# Designing an antibody Fv against a perlucin-like protein

The target is a perlucin-like protein from Gigantopelta aegis.

Target sequence: MDSYLVVITSAQEDKFIREHLLRKATSDQYWIGANDVLAEGHFRWMSKTPPEDVTYINWYSGEPNNDGGKGNCVVLGTVQGFFWNDIVCTIDAGFICEQN

Starting Fv, with VH and VL each numbered sequentially: VH: EVQLQESGPSLVKPSQTLSLTCSVTGDSISFGTWSWIRKFPGNKLEYMGYINFLGRTHYHPSLKSRISITRDTSKNQHYLQLSSVTTEDTATYYCANLSRDYWGEGTLVTVSA VL: DIVLTQSPATLSVTPGDSVSLSCRASQSVVDLLHWYQQKSHESPRLLIKYAKYSESGIPSRFSGSGSGTDFTLSINSVETEDFGMYFCQQSYSRSRTFGGGTKLEIK

Folding the sequences together gives this model.
Amino acid sequence: MDSYLVVITSAQEDKFIREHLLRKATSDQYWIGANDVLAEGHFRWMSKTPPEDVTYINWYSGEPNNDGGKGNCVVLGTVQGFFWNDIVCTIDAGFICEQN
Amino acid sequence: EVQLQESGPSLVKPSQTLSLTCSVTGDSISFGTWSWIRKFPGNKLEYMGYINFLGRTHYHPSLKSRISITRDTSKNQHYLQLSSVTTEDTATYYCANLSRDYWGEGTLVTVSA
Amino acid sequence: DIVLTQSPATLSVTPGDSVSLSCRASQSVVDLLHWYQQKSHESPRLLIKYAKYSESGIPSRFSGSGSGTDFTLSINSVETEDFGMYFCQQSYSRSRTFGGGTKLEIK
């Protein structure tokens, strides 16, 4: 299947995804396509070729907090009500993908 | 079945440190976020703080100078320490995982001279 | 801190009555507002999550509504087992807070 981690570029898209997860999520955390691995503090949609700057955001209150210091990946987590959270990229999590 | 059980002293003297243990069975504390909540006389609930699956903590600002939450994943336990207690810290203390609605039975701690 | 103000503090009703409990937040919590019940000598129990979604096993007479700063828990046709304390709780901030509670008691 040709798919990639989801890119969220509008409030409408974010609301759609978040409301689905509020009803049906089976994992505590879900990866989306943004991270700041290439440049700390500068989140990009790395699932795109070429990577695109993140402009629409919907961070959980107090995020991003760069906890842990080095490049972070973005998740939608149950604890954050599926608002955006930055976390170390090596955790086990589900995926939200979209298709070409 | 997931169970959470608080343990520790029921009586603590003012100015001492209150130390409690939450023992978890049926699920691993290596996942999720694990919290301490207390209920005061008069039925008021206070969220005290959490430790998450990465070992990161967040504390309620009013307690930040006195509270410590730690864990031991090999024992599947997490711990509360509250220093410099006063009689105003008398409460029933719960450990919980709020996103999963897991609660311990609660333990009453009285702070008295 | 996000302050949650519950009203009324006490609500005295006869079984069969329908009631509404109010929770008002000092700032928007969007939909990250949850309702708990606590009966005497029991731990709290989640009733409604994210303002309007019932937890599994919760009777349908409980429902939630609202968003932003104003939230309501409704209990249609109160039953004798429903008497006890009700708390709202916000998860919008990492510094979670609870409301002061509403005591539902028999008249």

All structures and changes in binding described here are computed predictions, not measurements.

## Design 1

VL Y53S shortens a CDR-L2 tyrosine that lies against the target's helical residues L22 and R23. Computationally, this binder compares very unfavorably with the starting design, which is kept. No reliable bound structure emerges. Serine is probably too short to cover the leucine and the aliphatic stem of the arginine.

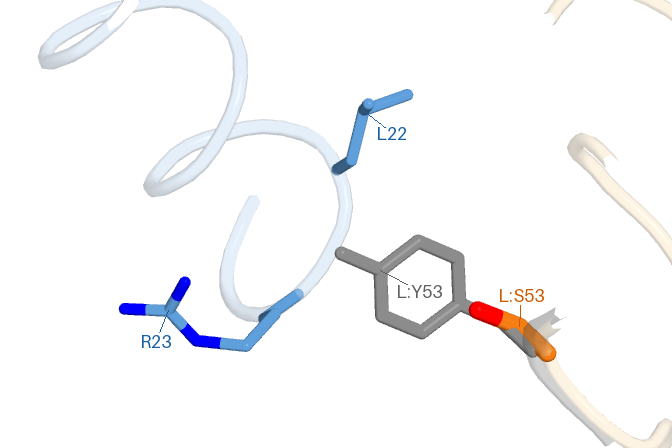
VL Y53S beside target L22 and R23, with the old side chain gray, the new one orange and target residues blue. The close-ups each come from a single predicted structure, whose polar contacts are dashed; the text goes by what most predictions agree on, which may be fewer bonds.

## Design 2

VH L54N, VH R56L and VL L32F come together. VH L54 touches target I87 and V88, VH R56 forms a salt bridge with target D67, and VL L32 meets target F83. With these substitutions, the modelled complex is about as tight as before, and they are not kept.

VH N54 only grazes target I91, and VH L56 touches D67 without pairing charges. VL F32 spreads across target Y60, Q80, G81 and F83, while VL R94 gains a salt bridge to target E63. Gains and losses may cancel.

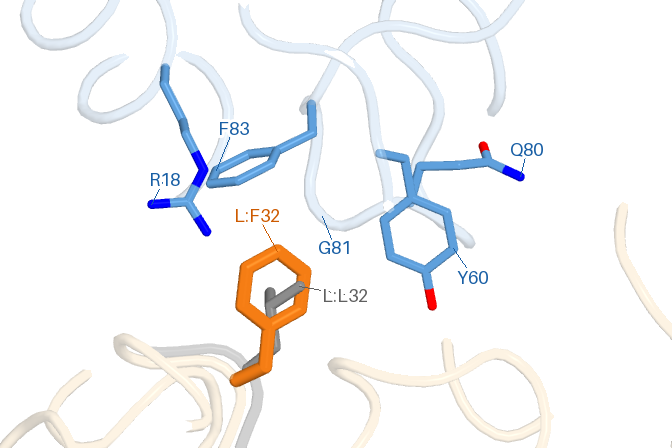
VL L32F with target R18, Y60, Q80, G81 and F83.

## Design 3

The substitutions are VL L32S, Y92D and S93L. VL L32 contacts target F83, VL Y92 brushes target Y60 and S61, and the VL S93 backbone hydrogen-bonds to Y60. Predicted binding weakens sharply, so the starting design stays. The model cannot place this binder with confidence. Lost hydrophobic cover on F83 is one plausible cause, but the three effects cannot be separated.

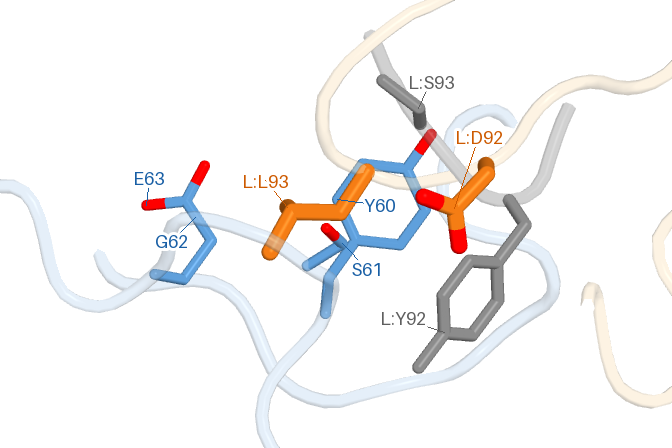
VL S93L and Y92D, overlaid on the earlier design's pose, with target Y60, S61, G62 and E63.

## Design 4

VH S99R joins VL Y50S and VL Y92K. VH S99 lightly touches target T78 and V79, as VL Y92 does target Y60 and S61. VL Y50 rests on target L22 and G81 and hydrogen-bonds to the T78 backbone.

The computed effect is strongly detrimental, and all three are dropped. With no dependable structure, we can only suspect that arginine crowds the interface or that losing the VL Y50 ring leaves a gap.

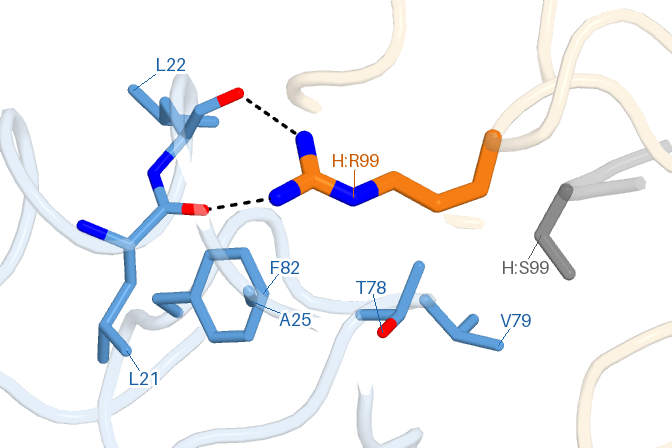
VH S99R with target L21, L22, A25, T78, V79 and F82.

## Design 5

VL S91E changes a CDR-L3 serine whose backbone hydrogen-bonds to target Y60. Introduced into the starting design, it produces a large predicted loss in binding and is discarded. The binding mode becomes uncertain. Glutamate has the same backbone groups, so the likely cost is burying a negative charge near target T78 and V79.

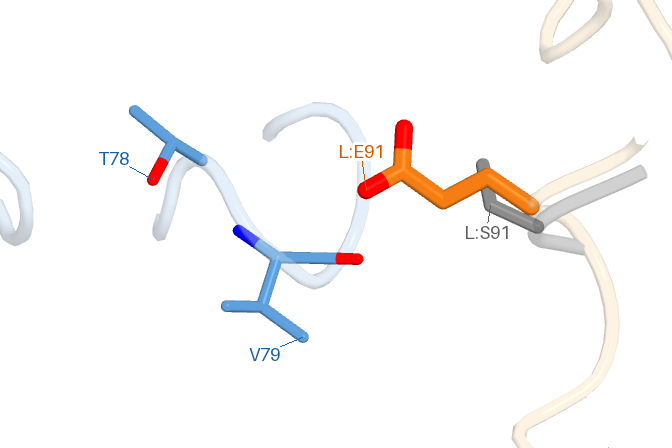
VL S91E with target T78 and V79.

## Design 6

VL Y92R replaces the tyrosine that skims target Y60 and S61. Computationally, this binder compares favorably with the starting design and becomes the best design so far.

The arginine settles against S61, and VL L32 gains contact with Y60, although VH L54 loses target V88. A flexible, positive side chain may suit this loop, which carries the acidic E63, but no salt bridge from the arginine appears.

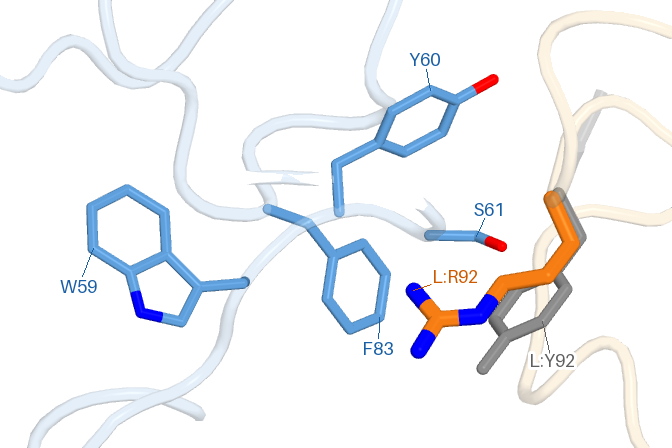
VL Y92R with target W59, Y60, S61 and F83.

## Design 7

VL R94K exchanges an arginine that has only slight contact with target Y60 and N65. When it is introduced, the predicted complex is essentially no tighter or weaker, so the best design so far keeps arginine. The lysine does form a salt bridge with target E63. Exposed ion pairs often yield little, because both charges must give up water.

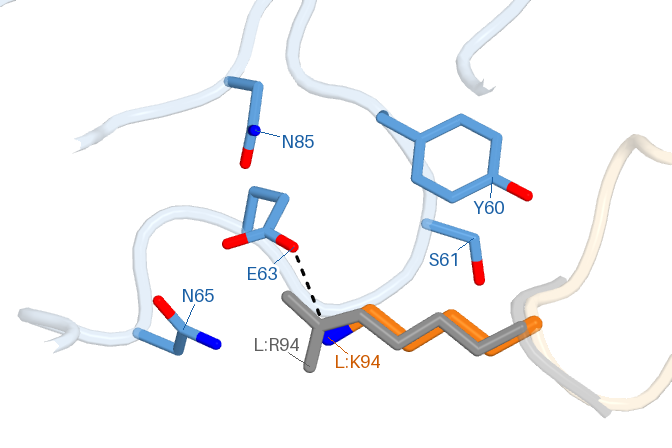
VL R94K with target Y60, S61, E63, N65 and N85.

## Design 8

VL R94K returns alongside VH F31S and VL Y50H. VH F31 has no lasting target contact, VL R94 brushes target Y60 and N65, and VL Y50 engages target L22, G81 and the T78 backbone. Predicted binding improves, and all three substitutions enter the best design so far.

VH S31 grazes target D28, VL K94 pairs with target E63, and VL H50 retains only L22. VL R92 also loosens from target S61. Since R94K alone is neutral, the gain probably involves at least one of the other substitutions, though the contacts do not explain it.

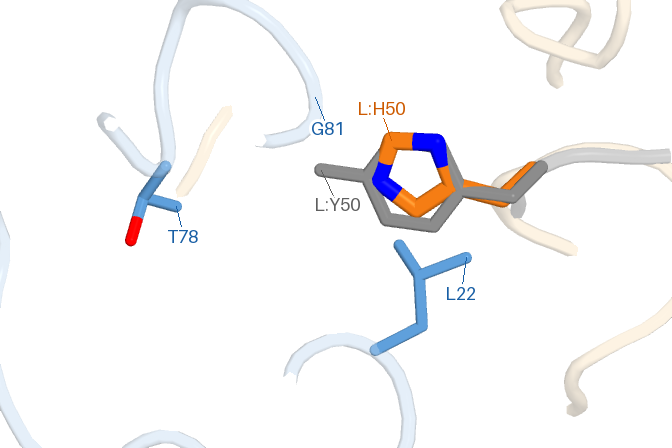
VL Y50H with target L22, T78 and G81.

## Design 9

VL Y53R revisits the tyrosine covering target L22 and R23. Its predicted effect is neutral, and tyrosine stays. Arginine gives up R23 but still lies along L22. Set beside serine in design 1, this suggests that the position needs enough reach to cover the leucine, with or without a ring.

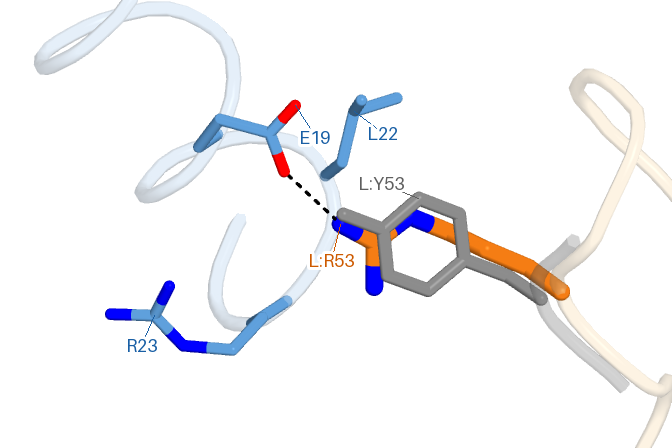
VL Y53R with target E19, L22 and R23.

## Design 10

VH R56I and VH H58N accompany the reversion VL R92Y. VH R56 pairs with target D67, VH H58 makes no consistent contact, and VL R92 lightly touches target W59, Y60, S61 and F83. Together they produce a computed loss in binding and are not adopted.

Neither new VH residue holds on to the target. VL Y92 contacts S61 and makes a backbone hydrogen bond to Y60. Losing the D67 salt bridge and undoing design 6 could both contribute.

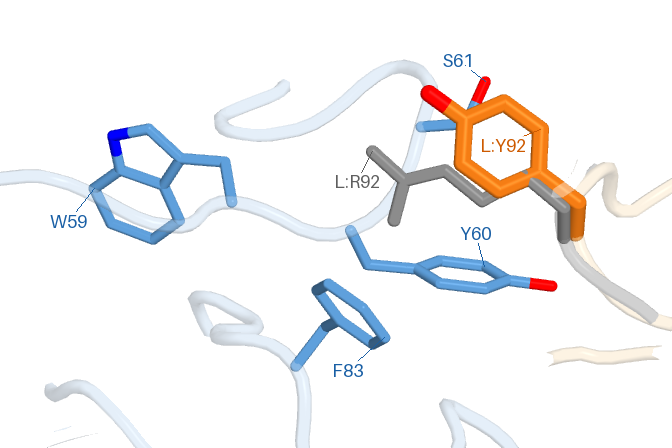
VL R92Y with target W59, Y60, S61 and F83.

## Design 11

VH F53Y adds a hydroxyl to the CDR-H2 ring resting on target I91. Computationally, the binder compares unfavorably with the best design so far, so phenylalanine remains. Tyrosine hydrogen-bonds to target Q29, but the I91 contact goes, as does that between VH L54 and target I87. One polar bond apparently cannot repay the lost hydrophobic packing.

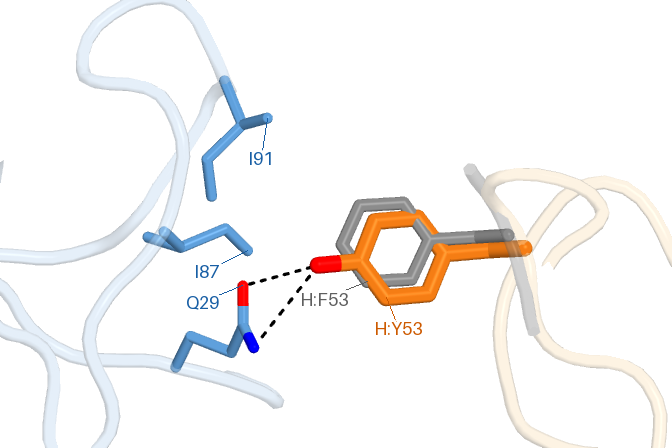
VH F53Y with target Q29, I87 and I91.

## Design 12

VH T33L alters a CDR-H1 threonine that just reaches target V79. The modelled complex is about equally tight, and the substitution is not carried forward. Leucine does fit more closely against V79, but that small nonpolar patch seems to offer little extra.

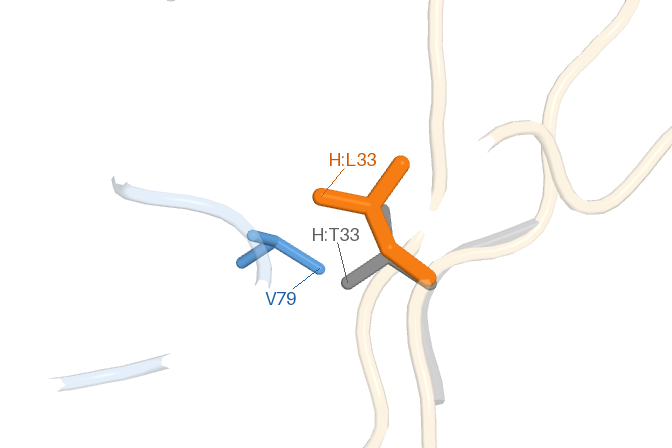
VH T33L with target V79.

## Design 13

VH L54V, VL Y53W and VL S91F are combined. The original residues contact, respectively, target I87, target L22 and R23, and target Y60 through a backbone hydrogen bond. Predicted binding weakens, and the set is dropped.

VH V54 only skims target I91. VL W53 lies on target E19 and L22, while VL F91 keeps its hydrogen bond and adds target G81. Elsewhere, VL D31 loses its salt bridge to target R18, VL R96 loses its hydrogen bond to Y60, and VL K52 nears the like-charged target K15. The larger rings may shift VL enough to disturb these polar contacts.

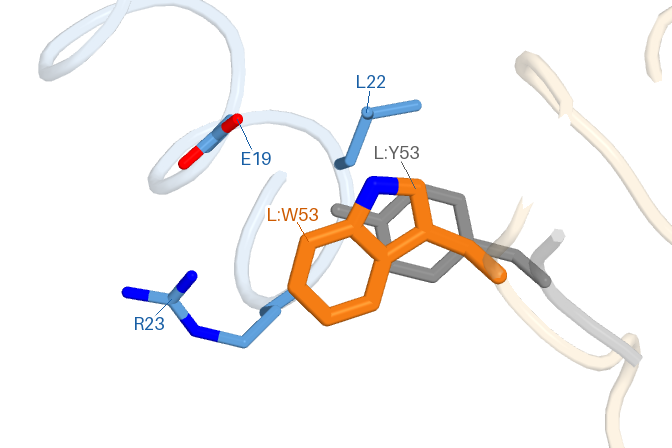
VL Y53W with target E19, L22 and R23.

## Design 14

VH G32L and VH R56M are paired with VL L32F. VH G32 grazes target D28, VH R56 bridges to target D67, and VL L32 covers target Y60 and F83. The computed effect is detrimental, and none is kept.

VH L32 and M56 make only glancing contact with D28 and D67. VL F32 again adds target Q80 and G81, but VL V30 loses F83, as in design 2, and VL R96 loses its bond to Y60. The ring may displace its neighbors, though the missing salt bridge could matter as much.

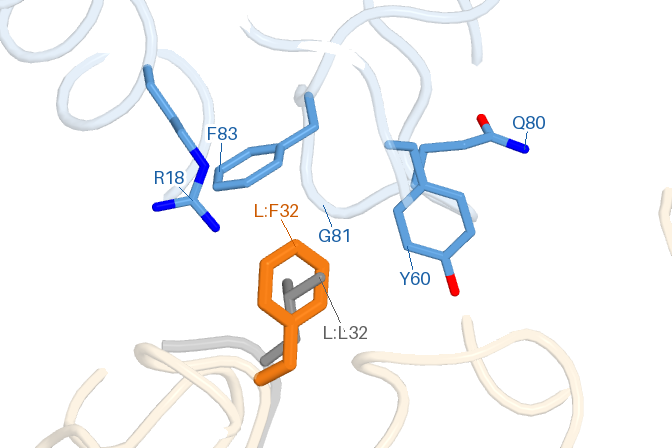
VL L32F with target R18, Y60, Q80, G81 and F83.

## Design 15

VL R92E reverses the charge of a residue loosely touching target W59, Y60, S61 and F83. Introduced into the best design so far, it produces a predicted loss in binding, so arginine stays. Glutamate brushes only Y60 and S61. Its shorter reach and possible repulsion by target E63 both fit this result.

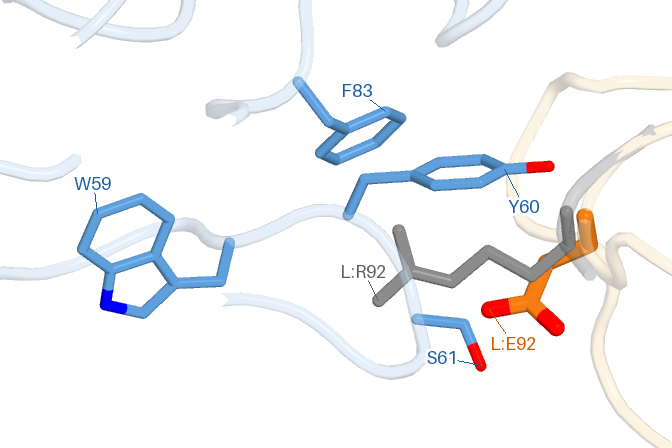
VL R92E with target W59, Y60, S61 and F83.

## What the target asks of a binder

The best overall is design 8, carrying VH F31S and VL Y50H, Y92R and R94K. It is predicted to bind far better than the start, with moderate confidence in the modelled interface.

Final sequence: VH: EVQLQESGPSLVKPSQTLSLTCSVTGDSISSGTWSWIRKFPGNKLEYMGYINFLGRTHYHPSLKSRISITRDTSKNQHYLQLSSVTTEDTATYYCANLSRDYWGEGTLVTVSA VL: DIVLTQSPATLSVTPGDSVSLSCRASQSVVDLLHWYQQKSHESPRLLIKHAKYSESGIPSRFSGSGSGTDFTLSINSVETEDFGMYFCQQSRSKSRTFGGGTKLEIK

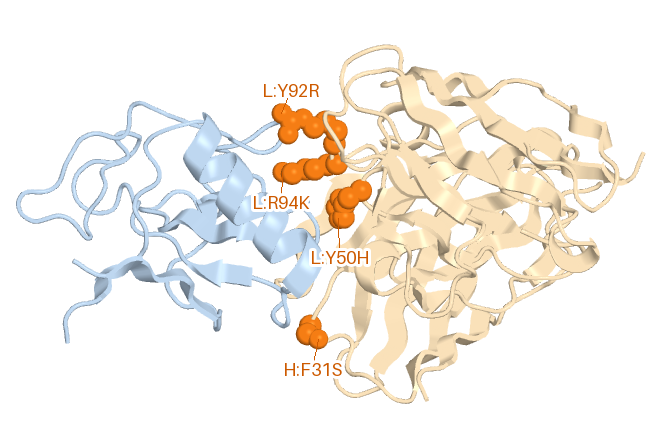
The final complex, with the target pale blue, the binder pale orange and side chains that differ from the start as orange spheres.

The predictions favor covering three hydrophobic areas. Target L22 takes a ring at VL 50 and a long side chain, tyrosine or arginine, at VL 53. Target Y60 and F83 take VL L32, helped at F83 by VL V30. Target I87 and I91 take the nonpolar VH L54 and F53.

Around these areas, the preferred model keeps hydrogen bonds to target Y60 from VL R96 and the backbones of VL S91 and S93. It pairs VH R56, VH R100 and VL K94 with target D67, D28 and E63, and VL D31 with target R18, though none of these salt bridges is shown to be essential. At VL 92, arginine is favored over tyrosine and glutamate.

The predictions argue against serine at VL 53, glutamate at VL 91 or 92, and a hydroxyl on the VH 53 ring. They also give little reward for bulk that adds contacts while displacing existing ones.